The target is a DUF6841 domain-containing protein from Alphaproteobacteria, possibly just one domain of it: MRDVTAEIQDLFDRYLSAWNARDFHAVADCYAEPSLFILPHATVPIADKDALVALLGTIFDGLDAEGFSHTEIGALTARACGENLAVVDATDVRRLRKDGSVLEIIDGHYIARQVVGIWCFTVATACAPGWKGQRDEQV

The starting antibody Fv, numbered sequentially along each chain: VH: QVQLQQSGAELVRPGTSVKISCKASGYTFTLSIMGWVKQRPGHGLEWIGDINLLSGKINYNEKFKGKATLTADTSSSTAYMQLSSLTSEDSAVYFCATKINGGTYWGQGTTLTVSS VL: DIQMTQSSSSFSVSLGDRTTITCKASEDISKYLAWFQQKPGNAPRLLISGASTLFTGVPSRFSGSGSGKDYTLSITSLQTEDVATYYCQQKYGGPRTFGGGTKLEIK

Predicted structure:
């Protein structure tokens, strides 16, 4: 597969910036209609941008209840799957609290689609929260 | 149209338990957070806790830990609150409430009377 | 816990008058504040979210303002259907605490 990380980097930077700004419409603009969110506790089909904005509202209400501030990532790689699809991996994704502590560490996995040279996400996933999936290897 | 229908009034003895239901319709239950609120006569509103049906997380007001237990049945779109070891201080109206698209919607309330 | 104080427990007001209800937080809540109306025998009803955003279907005579610790609900041209108890609630952090309520009555 071809490495398309440079092409996807612009998409992911806009996505992460919008996410951290809580600009749910700008987040939704990074996604195709329809799209699919596969979360640790739910699989959520998303028909349109309004449905995604509603889902983001619920996600952020939950995160804000836990003191959420913003998200940082460790690494991004993307590989083309044919001409118009890419597999996107964001690893060591850190959700930080307002006090600077780590709320959770996850990996994000995405399928992106290209139409007329424009990349959008169609599938977004997250691995289980770090408290369930982490081992004591860091001690 | 968002609707929250709560179970009917309860008259119970001290030391028993009660389970109040809140049936949701008109929105996607599993993509929401259901909260619970206590209102006593002559008192204001107290937040008891909420259950996040998207994440599976439950948050309690420390004051109600051990008193209230929040659960849900996604197949029936119904949230539950169980109150245990009832005393006269638990006599109140209890509301479920949810936030959908920036709006807050409330059930009609369930009156609980704990009497000997 | 963030404490929410509504300084007046009740007001008597005349129809058509303007009135204001105040709510003070024990710490800066950055406009994470909602206002609710409750009539006797009924559940609360959302009026305003985010300190100033009027909820759909709420009459424009209601408005909210404030920042930091200090918030205000205003009702212009009071109507008979506005007789109710009004509560603020903070949604900034911890237990989502309510003010003690302010009851409006008609003179």
């Amino acid at each position: 597969m071809r490495d398309v990380t440079a092409e996807i980097q612009d998409l992911f930077d806009r996505y992460l910036s919008a996410w951290n700004a809580r600009d749910f419409h700008a987040v939704a603009d990074c996604y195709a209609e329809p799209s699919l969110f596969i979360l640790p506790h739910a699989t959520v089909p998303i028909a349109d941008k309004d449905a995604l904005v509603a889902l983001l509202g619920t996600i952020f209400d939950g995160l804000d209840a836990e003191g959420f501030s913003h998200t940082e990532i460790g690494a991004l790689t993307a590989r083309a799957c044919g001409e118009n699809l890419a597999v996107v991996d964001a690893t060591d994704v850190r959700r930080l609290r307002k006090d600077g502590s780590v709320l959770e560490i996850i990996d994000g996995h995405y399928i992106a689609r290209q139409v007329v040279g424009i990349w959008c996400f169609t599938v977004a996933t997250a691995c289980a929260p770090g408290w369930k999936g982490q081992r004591d290897e860091q001690v | 149209q968002v609707q929250l229908q709560q179970s009917g009034a309860e008259l119970v003895r001290p030391g028993t338990s009660v389970k109040i239901s809140c049936k949701a319709s008109g929105y996607t239950f599993t993509l929401s957070i259901m909260g619970w609120v206590k209102q006593r006569p002559g008192h204001g509103l107290e937040w008891i806790g909420d259950i996040n049906l998207l994440s599976g997380k439950i948050n309690y007001n420390e004051k109600f830990k051990g008193k209230a237990t929040l659960t849900a049945d996604t197949s029936s779109s119904t949230a539950y609150m169980q109150l245990s070891s009832l005393t006269s201080e638990d006599s109140a109206v209890y509301f479920c409430a949810t936030k959908i698209n920036g709006g807050t919607y409330w059930g009609q309330g369930t009156t609980l009377t704990v009497s000997s | 816990d963030i404490q929410m104080t509504q300084s007046s427990s009740s007001f008597s007001v005349s129809l058509g008058d303007r009135t204001t209800i105040t709510c003070k937080a024990s710490e800066d809540i950055s406009k994470y504040l909602a206002w609710f109306q409750q009539k006797p025998g009924n559940a609360p009803r959302l009026l305003i979210s985010g300190a100033s955003t009027l909820f759909t279907g709420v009459p424009s005579r209601f408005s909210g303002s404030g920042s930091g610790k200090d918030y205000t609900l205003s009702i212009t041209s009071l109507q008979t259907e506005d007789v109710a108890t009004y509560y603020c609630q903070q949604k900034y952090g911890g237990p989502r605490t309510f003010g003690g309520g302010t009851k409006l009555e008609i003179k």

All structures and binding effects described here are predicted, and none has been measured.

The first round makes the heavy replacements L31K+L54T+S55Q, and computed binding drops sharply. The variant has no reliable modelled position on the target. In the starting design, heavy Leu31 in CDR-H1 rests against target Val44, while heavy Leu54 in CDR-H2 meets target Leu39, Leu55 and Thr58. Putting polar groups on this largely hydrophobic patch is a plausible cause, though the backbone hydrogen bond from heavy Ser55 to target His41 could also be disturbed.

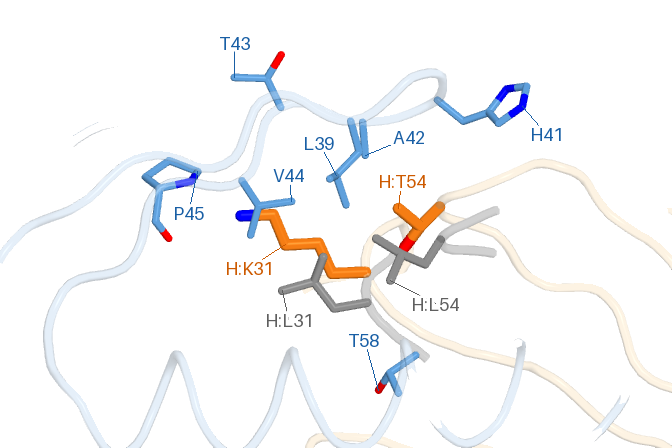
Heavy L54T+L31K laid onto the starting pose near target Leu39, Val44 and Thr58, with old side chains gray, new ones orange and target residues blue. Throughout, dashed lines are the polar contacts of just the one model drawn; the description keeps to bonds found in a majority of the models.

With heavy L31N+L54A+N59G, computed binding also falls a long way, and the pose is uncertain. Heavy Asn59 only grazes target Ala65 and Glu66, so the two leucines are likelier suspects. Neither asparagine nor alanine offers as much nonpolar surface.

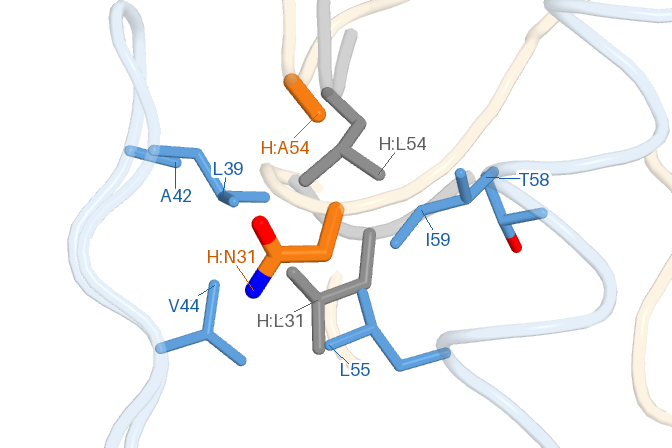
Heavy L54A+L31N laid onto the starting pose beside target Leu39, Val44 and Leu55.

Round three combines heavy I33L+S55P with light R96V. Computed binding goes down steeply, with no dependable placement. Heavy Ile33 lies against Thr58 and Asp61 on a target helix, where leucine's different branching may fit poorly. Proline restricts the loop that bonds to target His41, and valine removes light Arg96's faint contact with target Asp61 and Ala65. Any of these could contribute.

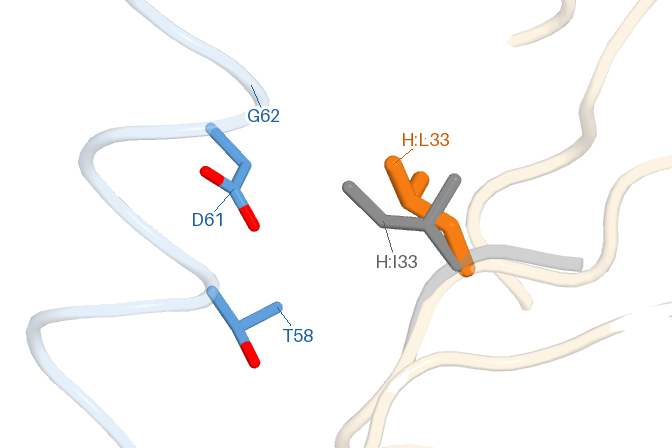
Heavy I33L laid onto the starting pose by target Thr58, Asp61 and Gly62.

Heavy L54Y+N59Y plus light R96D sends computed binding far down, again without a trustworthy pose. Tyrosine may be too bulky for the space heavy Leu54 occupies. Aspartate at light 96 would also bring a negative charge toward target Asp61.

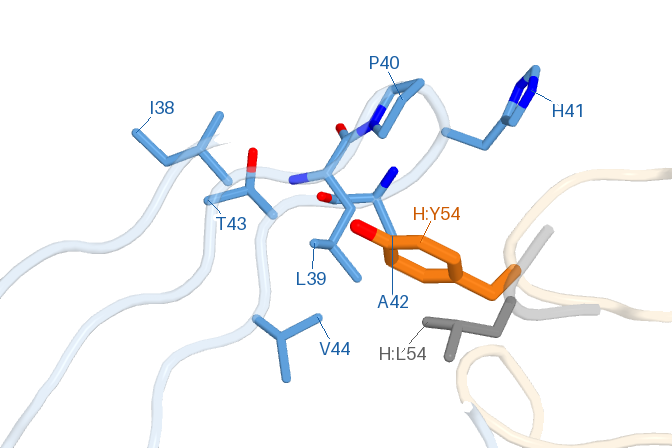
Heavy L54Y laid onto the starting pose near target Leu39, His41 and Val44.

Heavy L54I on its own raises computed binding and becomes the current lead. The side chain gives up target Leu39 and Leu55, keeps Thr58 and reaches Ile59. Elsewhere, heavy Lys57 comes to rest against target Glu66, and heavy Leu31 loses its backbone hydrogen bond to target Thr58. Since leucine and isoleucine have the same size and similar hydrophobicity, the gain presumably comes from shape and a small resettling of the loops.

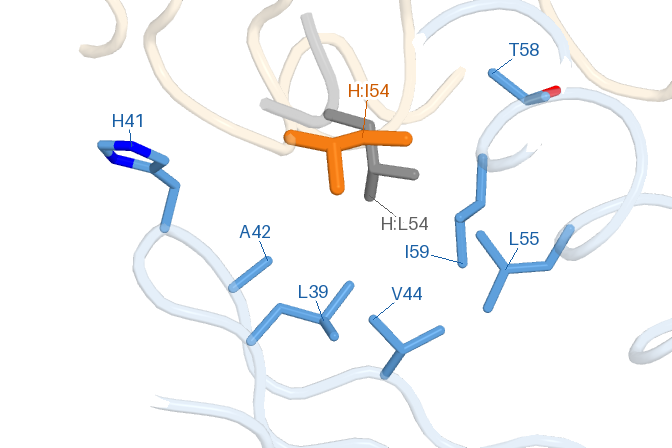
Heavy L54I among target Leu39, Leu55, Thr58 and Ile59.

Round six adds heavy G56S+K99M+G102R, and computed binding goes up, so all three are kept. In CDR-H3, heavy Gly102 hardly reaches target Ala54. The arginine lies along target Gly57 and Phe60, forms salt bridges with Asp61 and Asp64, and bonds to Asp61 through its own backbone. Matching those acids probably outweighs its closeness to the positive target Arg22, although no variant isolates this replacement.

Heavy Ser56 sits more firmly against target His41 than glycine does, while heavy Met99 has less contact with target Asp61 than the lysine it replaces. Heavy Asn101 gains a backbone hydrogen bond to target Thr58, and light Tyr32 meets target Asp64. Heavy Lys57 slips off target Glu66.

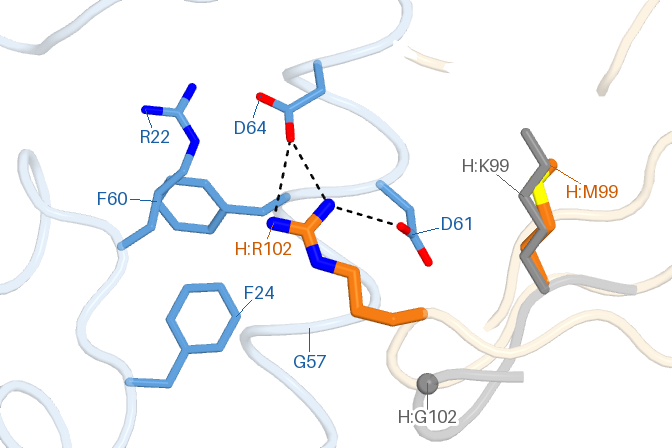
Heavy G102R+K99M near target Arg22, Phe60, Asp61 and Asp64, with the old binder laid onto the new pose.

Computed binding goes down heavily with heavy L31I+I54A plus light Y32L, and the binder cannot be placed reliably. Alanine is probably too short to replace heavy Ile54 against target Thr58 and Ile59. The other replacements reshape heavy Leu31's contact with target Val44 and Leu55, and remove the hydroxyl that lets light Tyr32 bond to target Arg22.

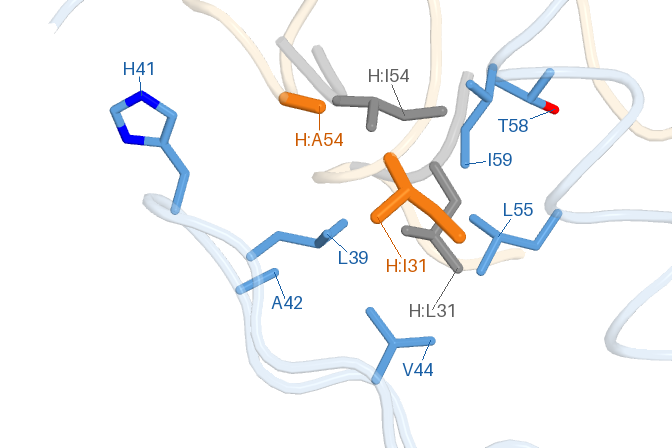
Heavy L31I+I54A with target Val44, Leu55, Thr58 and Ile59.

Next come heavy I33V+N101H and light Y32F, which lower computed binding greatly and leave the pose unresolved. Valine shortens the side chain facing target Thr58 and Asp61. Histidine puts a ring where heavy Asn101 nestles against target Ala54, possibly upsetting its backbone bond to Thr58. Phenylalanine keeps the ring at light 32 but lacks the hydroxyl.

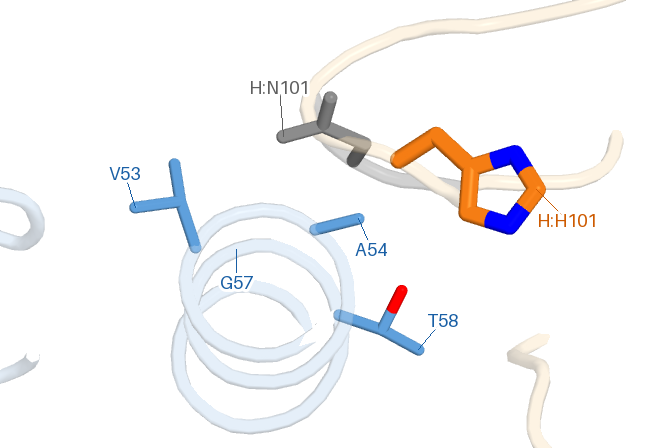
Heavy N101H beside target Val53, Ala54, Gly57 and Thr58.

Round nine tries heavy L31I+I54L+M99I, and computed binding falls steeply. The contacts do not explain it. Heavy Ile31 keeps target Val44 and Leu55 and adds a backbone hydrogen bond to Thr58. Heavy Leu54 trades target Thr58 for Leu39 and Leu55 while keeping Ile59, and heavy Ile99 settles against target Asp61. The trio does reverse L54I, a predicted gain by itself, which may account for part of the loss.

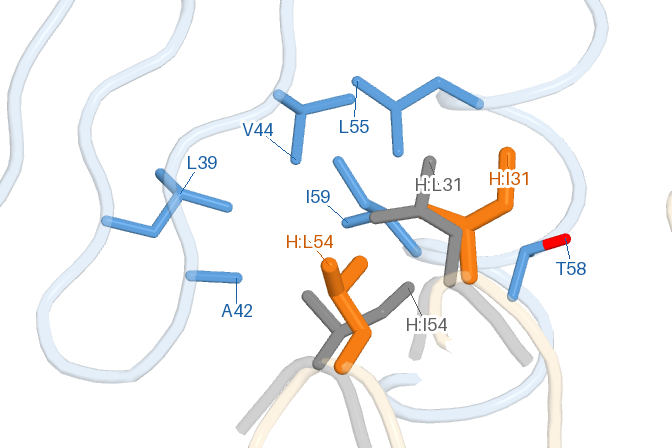
Heavy I54L+L31I with target Leu39, Val44, Leu55 and Ile59.

Heavy I33V+I100R with light R96K brings a large drop in computed binding and no settled pose. Heavy 33 is shortened again, and a long charged side chain may be hard to accommodate where heavy Ile100 only skims target Thr58 and Asp61. Lysine keeps the charge at light 96 but may not reproduce the arginine's hydrogen bond to the backbone of target Asp61.

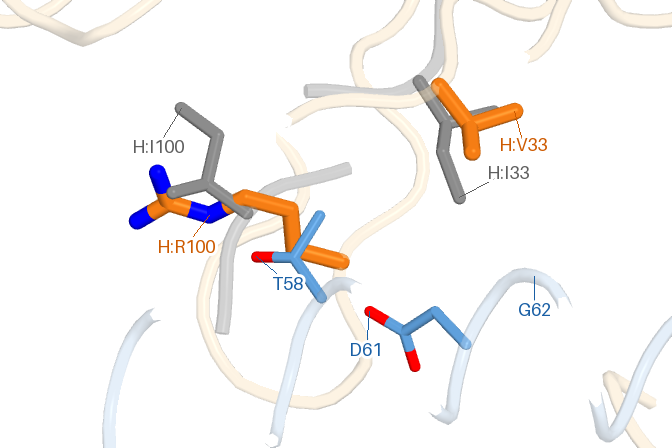
Heavy I33V+I100R laid onto the current lead's pose near target Thr58, Asp61 and Gly62.

For heavy L31F+S56G+I100V, computed binding is far below the current lead's. Heavy Phe31 retains target Val44 but loses Leu55, heavy Gly56 only brushes target His41, and heavy Val100 no longer reaches target Asp61. Heavy Asn101 also loses its hold on target Ala54 and Thr58. These losses seem to outweigh a restored bond from heavy Ser55 to target His41 and the easing of heavy Arg102 away from target Arg22.

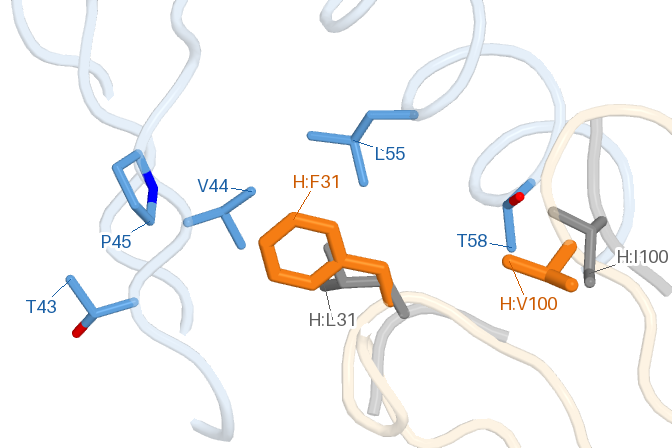
Heavy L31F+I100V near target Val44, Leu55 and Thr58.

Round twelve pairs heavy M99I with light Y92D+R96G. Computed binding goes up, making this the current lead. Heavy Ile99 fits against target Asp61 more closely than methionine does, so M99I need not be the cause of round nine's drop. In CDR-L3, light Asp92 replaces tyrosine's packing and backbone bond with a salt bridge to Lys98, in a target loop. Light Ser30 now hydrogen-bonds to that lysine too.

Light Gly96 gives up the arginine's bond to target Asp61 and makes no lasting contact, so that bond appears dispensable here. Meanwhile, heavy Asn101 gains a backbone hydrogen bond to target Asp61, and heavy Arg102 is no longer close to target Arg22.

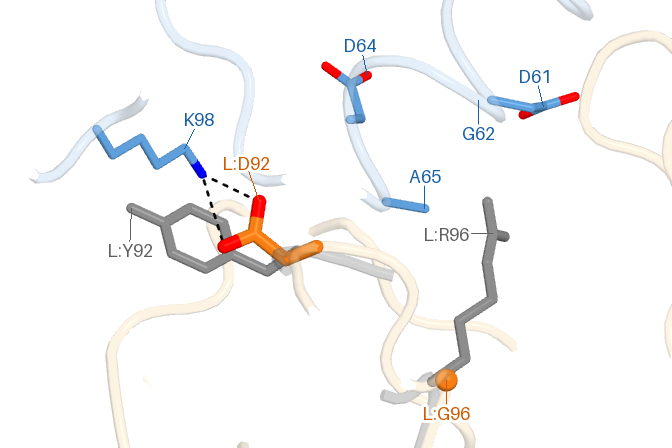
Light Y92D+R96G with target Asp61, Ala65 and Lys98.

Computed binding sinks a long way with heavy N52R+I54F+R102Q, and the placement is doubtful. Glutamine cannot form heavy Arg102's salt bridges with target Asp61 and Asp64. Crowding is another possibility, since phenylalanine enlarges heavy 54 against target Thr58 and Ile59, and arginine replaces heavy Asn52, which just grazes target Gly62.

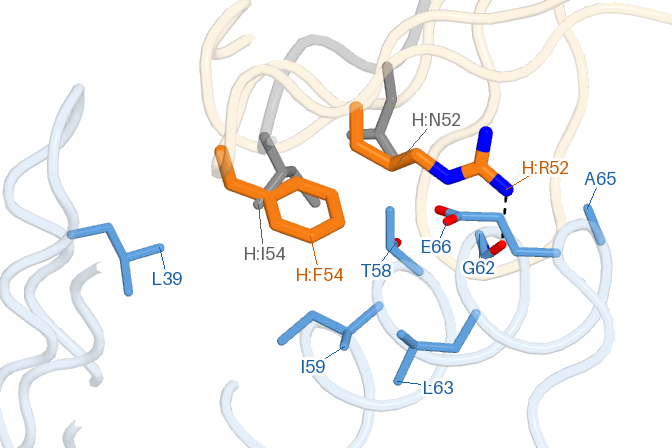
Heavy I54F+N52R near target Thr58, Ile59 and Gly62.

Light S30W+Y32I+D92F takes computed binding up, and these replacements are kept. Light Trp30 and Phe92 exchange the hydrogen bond and salt bridge with target Lys98 for packing against it, a contact that lysine's long hydrocarbon stem can support. Light Phe92 also lies against target Gly67, and their backbones hydrogen-bond. Light Ile32 stays against target Asp64 without tyrosine's bonds to Arg22 and Asp64, so a missing hydroxyl alone is an unconvincing explanation for rounds seven and eight.

Light Lys91 gains a backbone-to-backbone bond with target Ala65. Heavy Ile33 and Arg102 pick up packing with target Thr58 and Gly57, respectively, while heavy Asn101 loses its bond to target Asp61. Closer overall fit may be repaying the lost polar contacts.

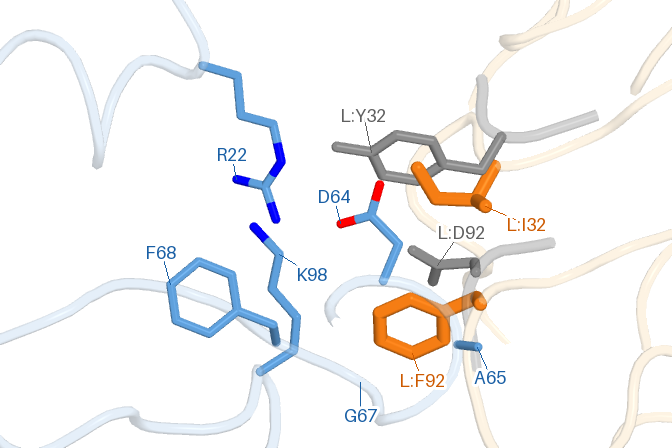
Light D92F+Y32I with target Arg22, Asp64, Gly67 and Lys98.

This is the best design overall, with a confidently modelled interface and computed binding far above the start. It carries heavy L54I+G56S+K99I+G102R and light S30W+Y32I+Y92F+R96G: VH: QVQLQQSGAELVRPGTSVKISCKASGYTFTLSIMGWVKQRPGHGLEWIGDINLISSKINYNEKFKGKATLTADTSSSTAYMQLSSLTSEDSAVYFCATIINRGTYWGQGTTLTVSS VL: DIQMTQSSSSFSVSLGDRTTITCKASEDIWKILAWFQQKPGNAPRLLISGASTLFTGVPSRFSGSGSGKDYTLSITSLQTEDVATYYCQQKFGGPGTFGGGTKLEIK

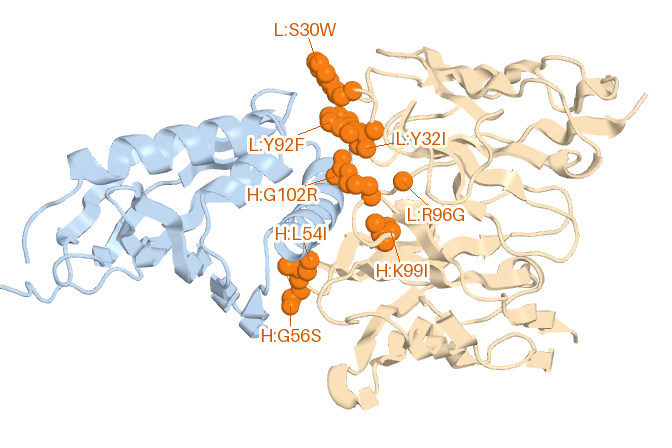
The final complex, with the target pale blue, the binder pale orange and side chains that differ from the start as orange spheres.

The predictions favor medium-sized aliphatic side chains along the target's helical face and neighboring strand: heavy Leu31 at Val44 and Leu55, heavy Ile54 at Thr58, heavy Ile33 at Thr58 and Asp61, and heavy Ile99 at Asp61. They favor positive partners for the target's acids, with heavy Arg102 at Asp61 and Asp64, and heavy Lys57 forming salt bridges with Glu66 and Glu104 in the final model. Small polar residues fill in, namely heavy Ser56 at target His41 and heavy Asn101 at target Ala54 and Thr58.

On the light side, they favor aromatics at 30 and 92 against target Lys98, isoleucine at 32 against target Asp64, and backbone hydrogen bonds from light Lys91, Phe92 and Gly94 to target Ala65 and Gly67.

They argue against polar, tiny or aromatic residues at heavy 54, replacing heavy Leu31, Ile33 or Asn101, and removing the charge at heavy 102. These warnings come from combined replacements, so each is tentative. Only the preference for isoleucine over leucine at heavy 54 is tested alone.